# A nanobody on a helical face of a plasmid stabilization protein

The target is a plasmid stabilization protein from Desulfovibrio, and the binder is a nanobody. All structures and outcomes here are computed by a structure prediction model; none has been tested in the laboratory.

Target sequence: MKVVWTEAADTDRERIVLFIAADNPHAAIELDALFTAAADSLAALPFRGRIGRVAGTRELVVHKNYILVYGHDALRATLYIKAVVHAALQYPPESVAPDRP

Starting nanobody: QVQLVESGGGLVQAGGSLRLSCAASGSISSFYASGWYRQAPGKQRELVAAILKSGIRIYADSVKGRFTISRDNAKNTVYLQMNSLKPGDTAVYYCNLIQLGLAGMLEYWGQGTQVTVSS

Here is the predicted structure of the unmutated complex.
């Protein structure tokens, strides 16, 4: 099972990490390590996350405040990390543009 | 298991440049992050710069625009290019490497290298 981060998820990840790093760089590093470890765990446990708010996705709580949104492509034996979202925020965003994967 | 060897420190005049290197050897199977911390006398150790497996680079505000972190994955070596040095940059600089092991993060530290910036 392969785990792939989409461009959108990488952008979410970087934005979150840099936002936290402005006040607490070490906490930002630790959080990104948790994102990495959680995503990698899905290779062995693809149904670990709850059924997601968007059809065809699942959601894995990584930290009390953050969720990985992912989809499983069984035909390609691949899990796609589609977004990293703050647990309290609306997902998908209200006026979702077609440029979000 | 993992040994870190720092080099490139020394004495430099304000406005000058130094390039720090940190070569890692040993069992590096699950690399996650590498970086530089510094500690001046009477102060707490602070993060200077880090480079994550994801490619994200983090810099302390005090060094943004002056310092650049980079990594050569083939050599397991991380570099800190320090330009426009100020006396306030005087500190012992420590290399750090983080791996993700079975029991969580495994953190390794170098012995430190002195950087002294004279006015």
């Amino acid at each position: 099972m392969k785990v792939v981060w989409t461009e959108a998820a990488d952008t979410d990840r970087e934005r979150i990490v840099l936002f936290i790093a402005a006040d607490n760089p070490h906490a930002a590093i630790e959080l990104d390590a948790l994102f990495t470890a959680a995503a990698d765990s899905l290779a062995a446990l693809p149904f670990r996350g709850r059924i997601g708010r968007v059809a065809g996705t699942r959601e894995l709580v990584v930290h009390k405040n953050y969720i990985l949104v992912y989809g499983h492509d069984a035909l390609r034996a691949t899990l796609y990390i589609k977004a990293v979202v703050h647990a309290a925020l609306q997902y998908p965003p209200e006026s979702v543009a077609p440029d979000r994967p | 298991q993992v040994q870190l060897v720092e080099s490139g420190g020394g004495l430099v005049q304000a406005g000058g440049s130094l390039r720090l290197s940190c070569a890692a050897s040993g069992s590096i199977s699950s690399f996650y992050a590498s970086g530089w911390y510094r500690q001046a006398p009477g102060k707490q150790r602070e993060l200077v710069a880090a480079i994550l497996k994801s490619g994200i680079r983090i810099y302390a505000d005090s060094v943004k625009g002056r310092f650049t972190i980079s990594r050569d994955n083939a050599k397991n070596t991380v570099y800190l290019q320090m330009n426009s040095l100020k006396p306030g940059d005087t500190a012992v600089y420590y290399c750090n490497l983080i791996q993700l092991g079975l029991a969580g993060m495994l953190e390794y530290w170098g012995q430190g290298t002195q950087v002294t910036v004279s006015s």

Residues are numbered sequentially along each chain. The site lies on the target's helices and poses a mixed chemical problem. Val17, Leu18, Ala21, Ile29 and Ala33 offer nonpolar surface, while Arg13, Glu14, Glu30 and Asp32 bring charge close by. A binder has to cover the first group without leaving the second poorly matched. In the starting model, the nanobody's CDR2 did most of this work: Leu52 lay against Ile29 and Asp32, Ile56 covered Val17 and Leu18, and Ile58 met Ala21. Each variant below was built on the running best, the highest-ranked design up to that point.

**Variants in order**

1. The first variant paired K53T in CDR2 with L100R in CDR3. It scored above the starting design and became the running best. Lys53 had no steady partner on the target, whereas Thr53 rested on Thr36. Leu100 had only grazed Ala37, and Arg100 formed a salt bridge with Asp40. Opposite charges may have helped, but the two swaps were not separated.

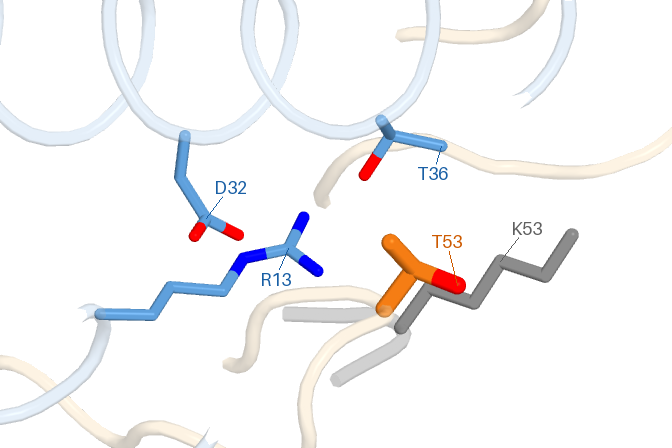
Close-up of K53T, with the old side chain gray, the new one orange and the target's Arg13, Asp32 and Thr36 blue. Here and below, any dashes link polar atoms that lie close in one sampled model; a bond that most other predictions lack is treated as absent in the text.

2. M105R changed a CDR3 residue. Computed binding stayed level, so the running best was kept. Met105 had sat against the target's Ala33; Arg105 moved to Glu30 and formed a salt bridge there. Tyr32 lost its contact with Thr36, and Tyr37 its hydrogen bond to His26. The new charge pairing was probably offset by these losses.

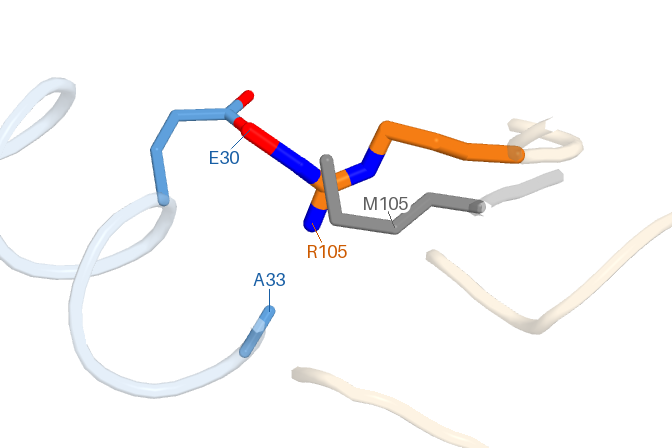
Close-up of M105R, with the target's Glu30 and Ala33.

3. R57I replaced a charged CDR2 residue with a nonpolar one. The modelled interface improved, and this variant became the running best. Residue 57 only brushed Leu18 before and after, so its own contacts do not explain the gain. Elsewhere, Met105 reached Leu34 and Glu107 gained a hydrogen bond to His26. Losing an unpaired positive charge may have suited this mostly nonpolar edge.

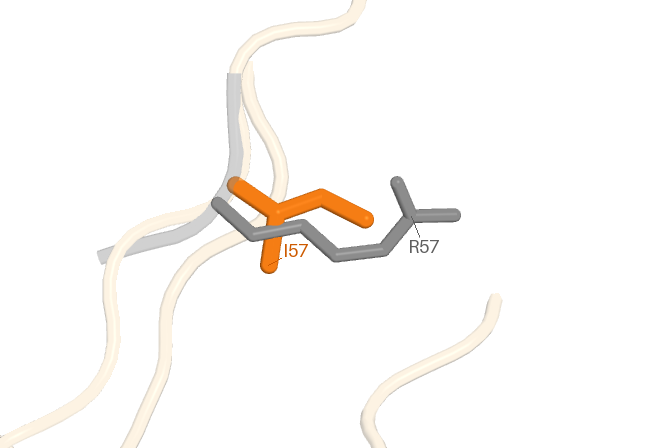
Close-up of R57I, where no target residue is near enough to be drawn.

4. Here I57Y in CDR2 came with I98V in CDR3. The pair scored level with the running best, which stayed in place. Tyr57 touched Leu18 as lightly as Ile57 had. Val98 kept a faint contact with Ile29 but lost the one with His26. Met105 gained Glu30 while Thr53 let go of Thr36. Both new side chains were still largely nonpolar, which may be why little changed.

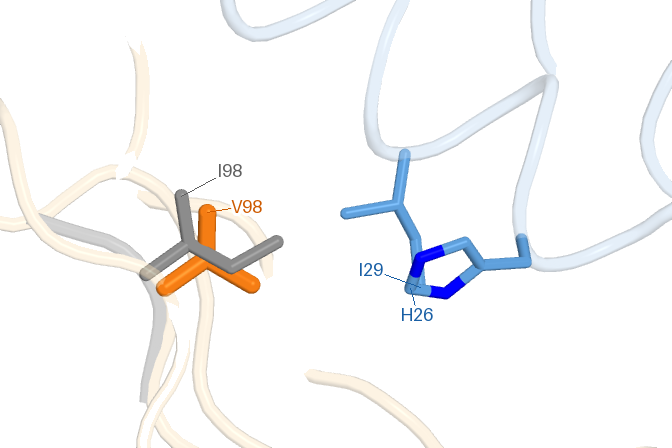
Close-up of I98V, with the target's His26 and Ile29.

5. I57G tested the same CDR2 position alone. Computed binding went down sharply, and the running best was unchanged. Gly57 still grazed Leu18, yet Thr53 lost Thr36 and Glu107 lost its hydrogen bond to His26. Direct contacts at residue 57 cannot account for so large a drop. Glycine has no side chain and is very flexible, so the loop may have been less well held.

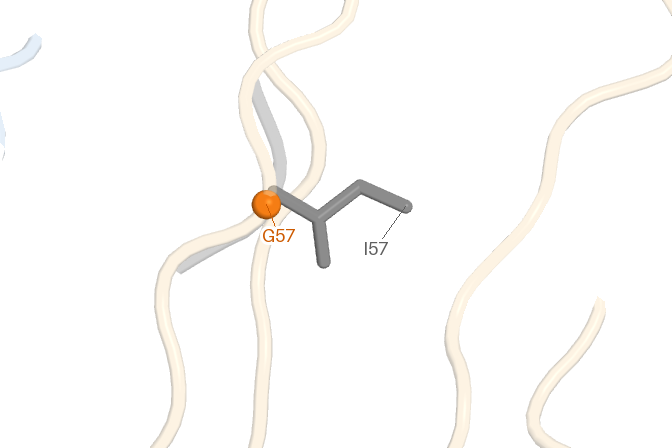
Close-up of I57G, where no target residue is near enough to be drawn.

6. L52E and S54M both fell in CDR2. This variant scored far below the running best, which was retained, and the model gave no reliable placement for the complex. Before the swaps, Leu52 covered Ile29 and Asp32, while Ser54 touched Arg13 and hydrogen-bonded to Asp32. A negative Glu52 would probably be repelled by Asp32, though the share of each swap is unknown.

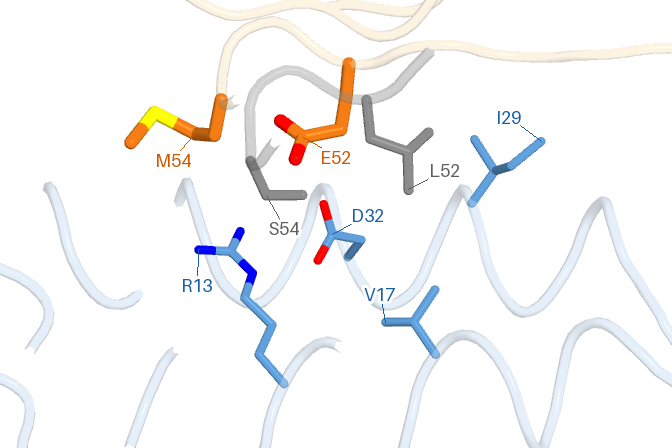
Close-up of L52E and S54M, laid onto the earlier design's pose, with the target's Arg13, Val17, Ile29 and Asp32.

7. Three swaps came together: S54H and I58Y in CDR2, and E107Q in CDR3. The modelled interface deteriorated badly, without a trustworthy pose, and the running best stood. At risk were Ser54's contacts with Arg13 and Asp32, Ile58's packing on Ala21, and Glu107's hydrogen bond to His26. His54 and Tyr58 are both bulkier than the residues they replaced, so crowding is possible, but no single swap can be blamed.

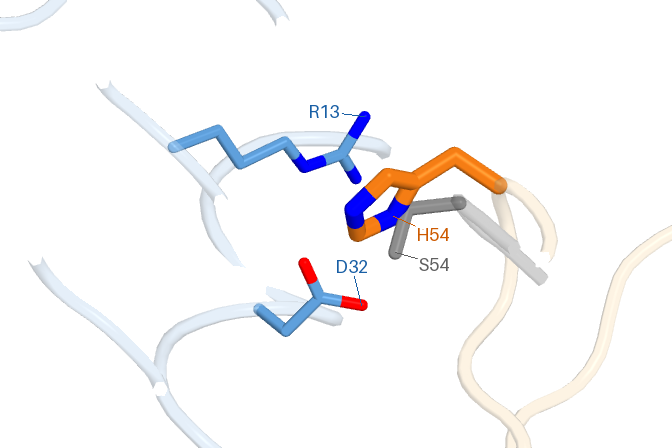
Close-up of S54H, with the target's Arg13 and Asp32.

8. Y32L in CDR1 was joined by S54D in CDR2. Predicted binding fell far below that of the running best, which was kept; again the binder could not be placed with confidence. Tyr32 had lain against Ala33 and Thr36, and Ser54 had bonded to Asp32. Asp54 would bring a second negative charge toward Asp32, a likely source of repulsion.

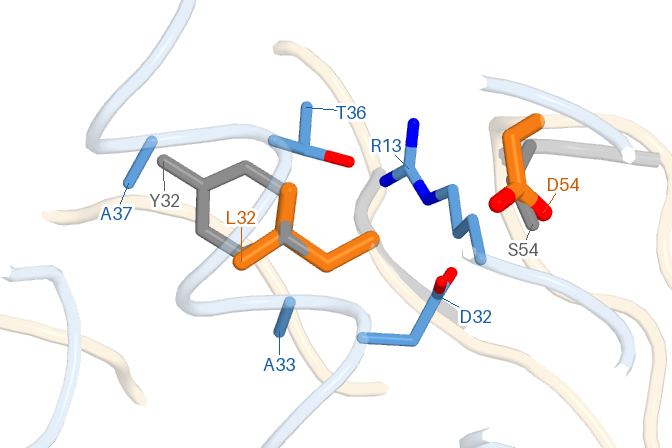
Close-up of Y32L and S54D, laid onto the earlier design's pose, with the target's Arg13, Asp32, Ala33, Thr36 and Ala37.

9. Y32M in CDR1 was combined with S54I in CDR2. It too scored far below the running best, which did not change. Met32 kept Tyr32's contacts with Ala33 and Thr36. Ile54 still touched Arg13, and added Asp10, but the hydrogen bond to Asp32 disappeared. Thr53 also lost Thr36, and Glu107 lost His26. Isoleucine's side chain cannot hydrogen-bond, which may have left Asp32 poorly matched.

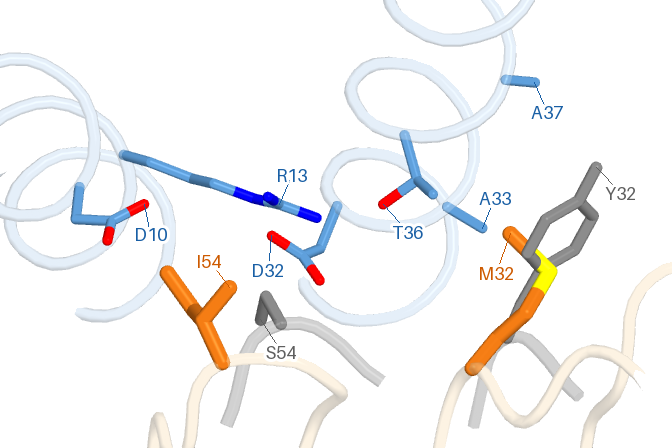
Close-up of Y32M and S54I, with the target's Asp10, Arg13, Asp32, Ala33, Thr36 and Ala37.

10. Y32N in CDR1 was made with G104T and E107D in CDR3. Computed binding went down, and the running best held. Asn32 lost Tyr32's contacts, while residue 104 had no steady partner either way. Asp107 kept the hydrogen bond to His26 but sat close to Glu30, where like charges may have repelled. In CDR2, the backbones of Thr53 and Ser54 gained hydrogen bonds to Asp32, yet Ile58 lost Ala21.

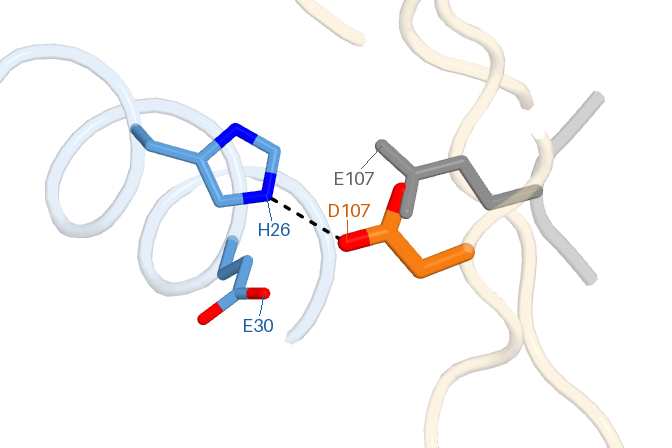
Close-up of E107D, with the target's His26 and Glu30.

11. Three CDR2 residues changed at once: L52D, S54F and I56K. The variant scored far below the running best, which remained, and the nanobody settled in a different pose. Asp52 only skimmed Leu18 and Phe19, Phe54 lay on Glu14, Arg15 and Leu18, and Lys56 hydrogen-bonded to the backbone of Phe19. Leu52 and Ile56 had covered nonpolar surface, a role that charged side chains probably fill poorly.

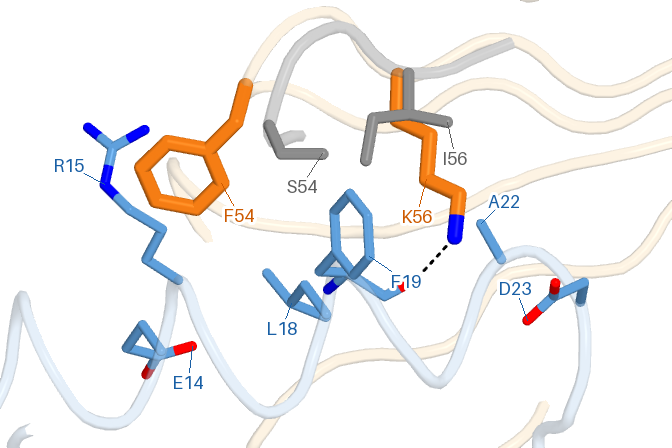
Close-up of I56K and S54F, with the old binder laid onto the new pose and the target's Glu14, Arg15, Leu18, Phe19, Ala22 and Asp23.

12. A33I in CDR1 was grouped with I98V and R100H in CDR3. The modelled interface deteriorated greatly, so the running best was not replaced. The binder's Ile33 gained contact with the target's Ile29 and Ala33, and His100 with Ala37. However, Tyr32 lost Ala33 and Thr36, and Thr53 lost Thr36. The larger Ile33 may have pushed its neighbors out of place, though the swaps were not tested apart.

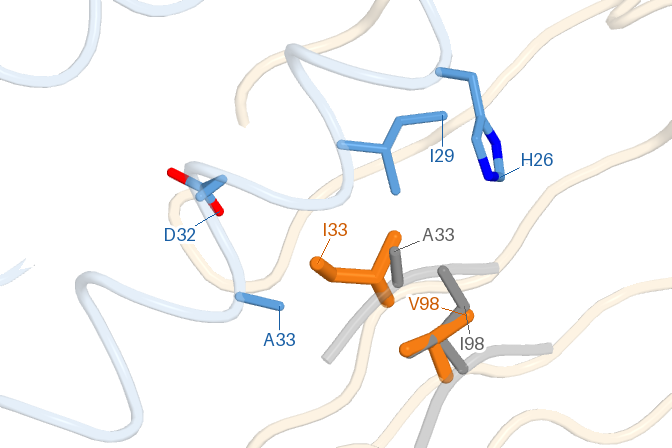
Close-up of A33I and I98V, with the target's His26, Ile29, Asp32 and Ala33.

13. F31T in CDR1 was made with I98Y and G101T in CDR3. The trio scored above the running best and took its place. Ile98 had grazed His26 and Ile29; Tyr98 lay firmly against Ile29, Glu30 and Ala33. Thr31 barely met Thr36, and Thr101 found no steady partner. The backbones of Thr53 and Ser54 gained hydrogen bonds to Asp32, although Tyr32 lost its contacts. Tyrosine's broad aromatic ring may have helped, but it was not isolated.

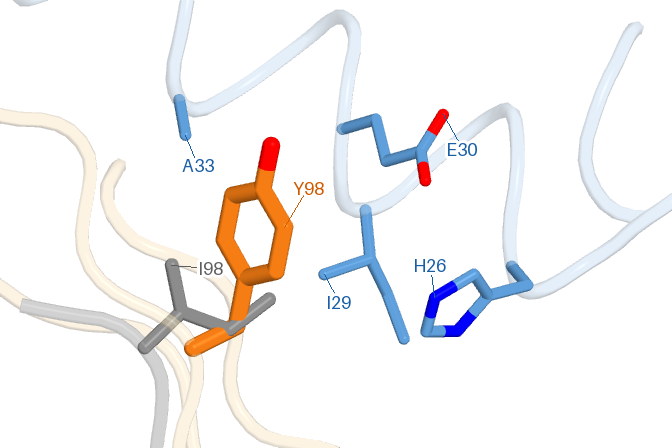
Close-up of I98Y, with the target's His26, Ile29, Glu30 and Ala33.

14. E107T altered CDR3 alone. Its score matched that of the running best, which was kept. Glu107 had hydrogen-bonded to His26, and Thr107 had no steady contact at all. That bond therefore seems to have added little to predicted binding, perhaps because Glu107's negative charge also lay in a region containing Glu30.

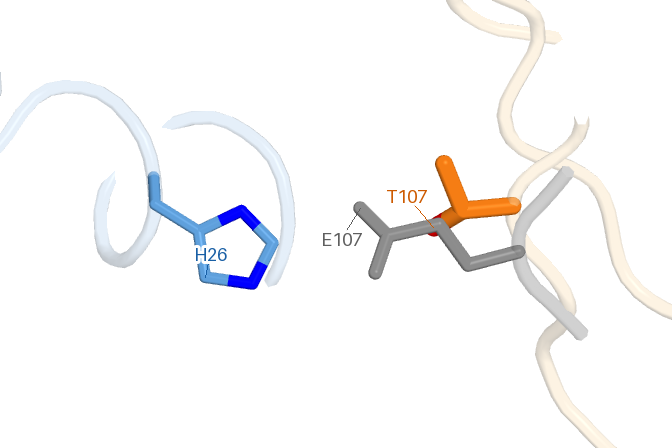
Close-up of E107T, with the target's His26.

15. Y98W exchanged one large aromatic CDR3 residue for another. Computed binding went down, leaving the running best as it was. Trp98 still covered Ile29 and Glu30 and picked up His26, but it gave up Ala33. Ile56 also gained Arg13. Tryptophan's greater size may have fitted less well here.

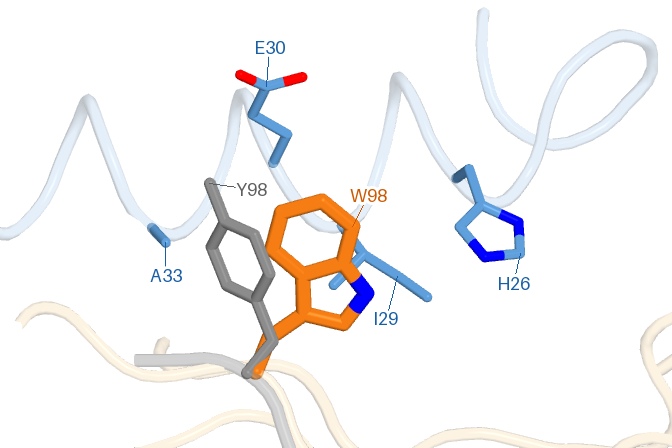
Close-up of Y98W, with the target's His26, Ile29, Glu30 and Ala33.

16. T53Q, I56G and I57L all lay in CDR2. Together they scored far below the running best, which was retained. Gln53 kept its backbone hydrogen bond to Asp32 and its contact with Thr36 but lost Ala33. Leu57 brushed Leu18 as before. Gly56 lost everything Ile56 had covered: Glu14, Val17 and Leu18. Without a side chain, glycine probably left that nonpolar surface exposed.

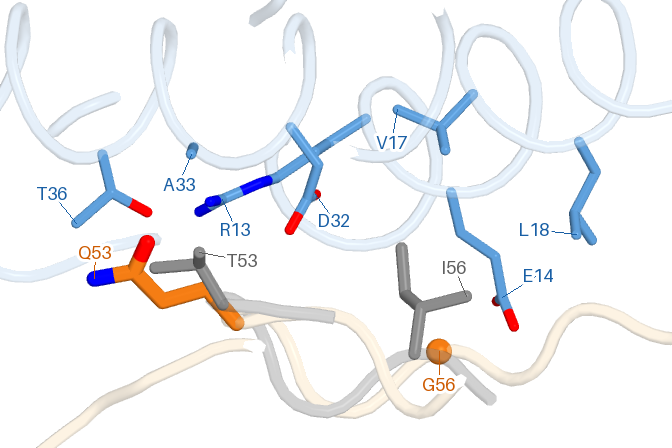
Close-up of T53Q and I56G, with the target's Arg13, Glu14, Val17, Leu18, Asp32, Ala33 and Thr36.

The best design overall was therefore variant 13, which carried K53T, L100R, R57I, F31T, I98Y and G101T. It scored far above the starting nanobody.

Final nanobody: QVQLVESGGGLVQAGGSLRLSCAASGSISSTYASGWYRQAPGKQRELVAAILTSGIIIYADSVKGRFTISRDNAKNTVYLQMNSLKPGDTAVYYCNLYQRTLAGMLEYWGQGTQVTVSS

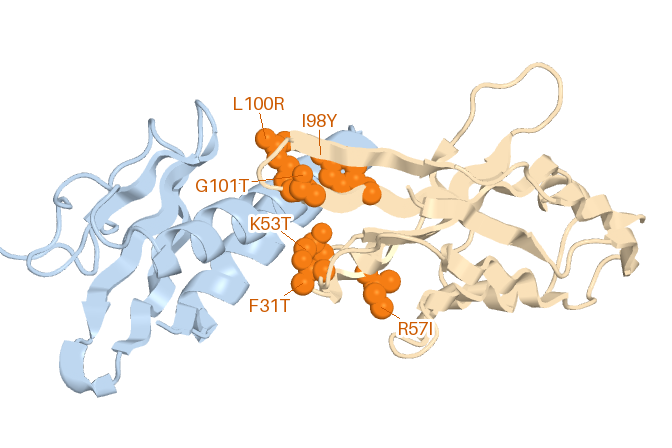
The whole final complex, with the target pale blue, the binder pale orange and the side chains that differ from the start shown as orange spheres.

**What this target wants from a binder**

The predictions favor a nonpolar CDR2 core. Leu52 on Ile29, Ile56 on Val17 and Leu18, and Ile58 on Ala21 carry much of the modelled interface. Acidic swaps at 52, and lysine or glycine at 56, appeared only in variants that scored far lower, always alongside other swaps. Position 54 seems to want a small residue able to hydrogen-bond to Asp32: every variant that replaced Ser54 did much worse, though never alone.

At position 57, isoleucine was favored over arginine, and glycine was clearly poor, even though the residue hardly touches the target. Position 98 appears to suit tyrosine, with tryptophan predicted to be worse. Thr53 and Arg100 arrived together, so their separate value is unknown.

Polar contacts were not rewarded automatically. A salt bridge to Glu30 from Arg105 brought no gain, and losing Glu107's hydrogen bond to His26 cost nothing measurable in the model. The predictions favor filling the nonpolar surface first, matching Asp32 with a small polar residue, and avoiding added negative charge near Asp32 or Glu30.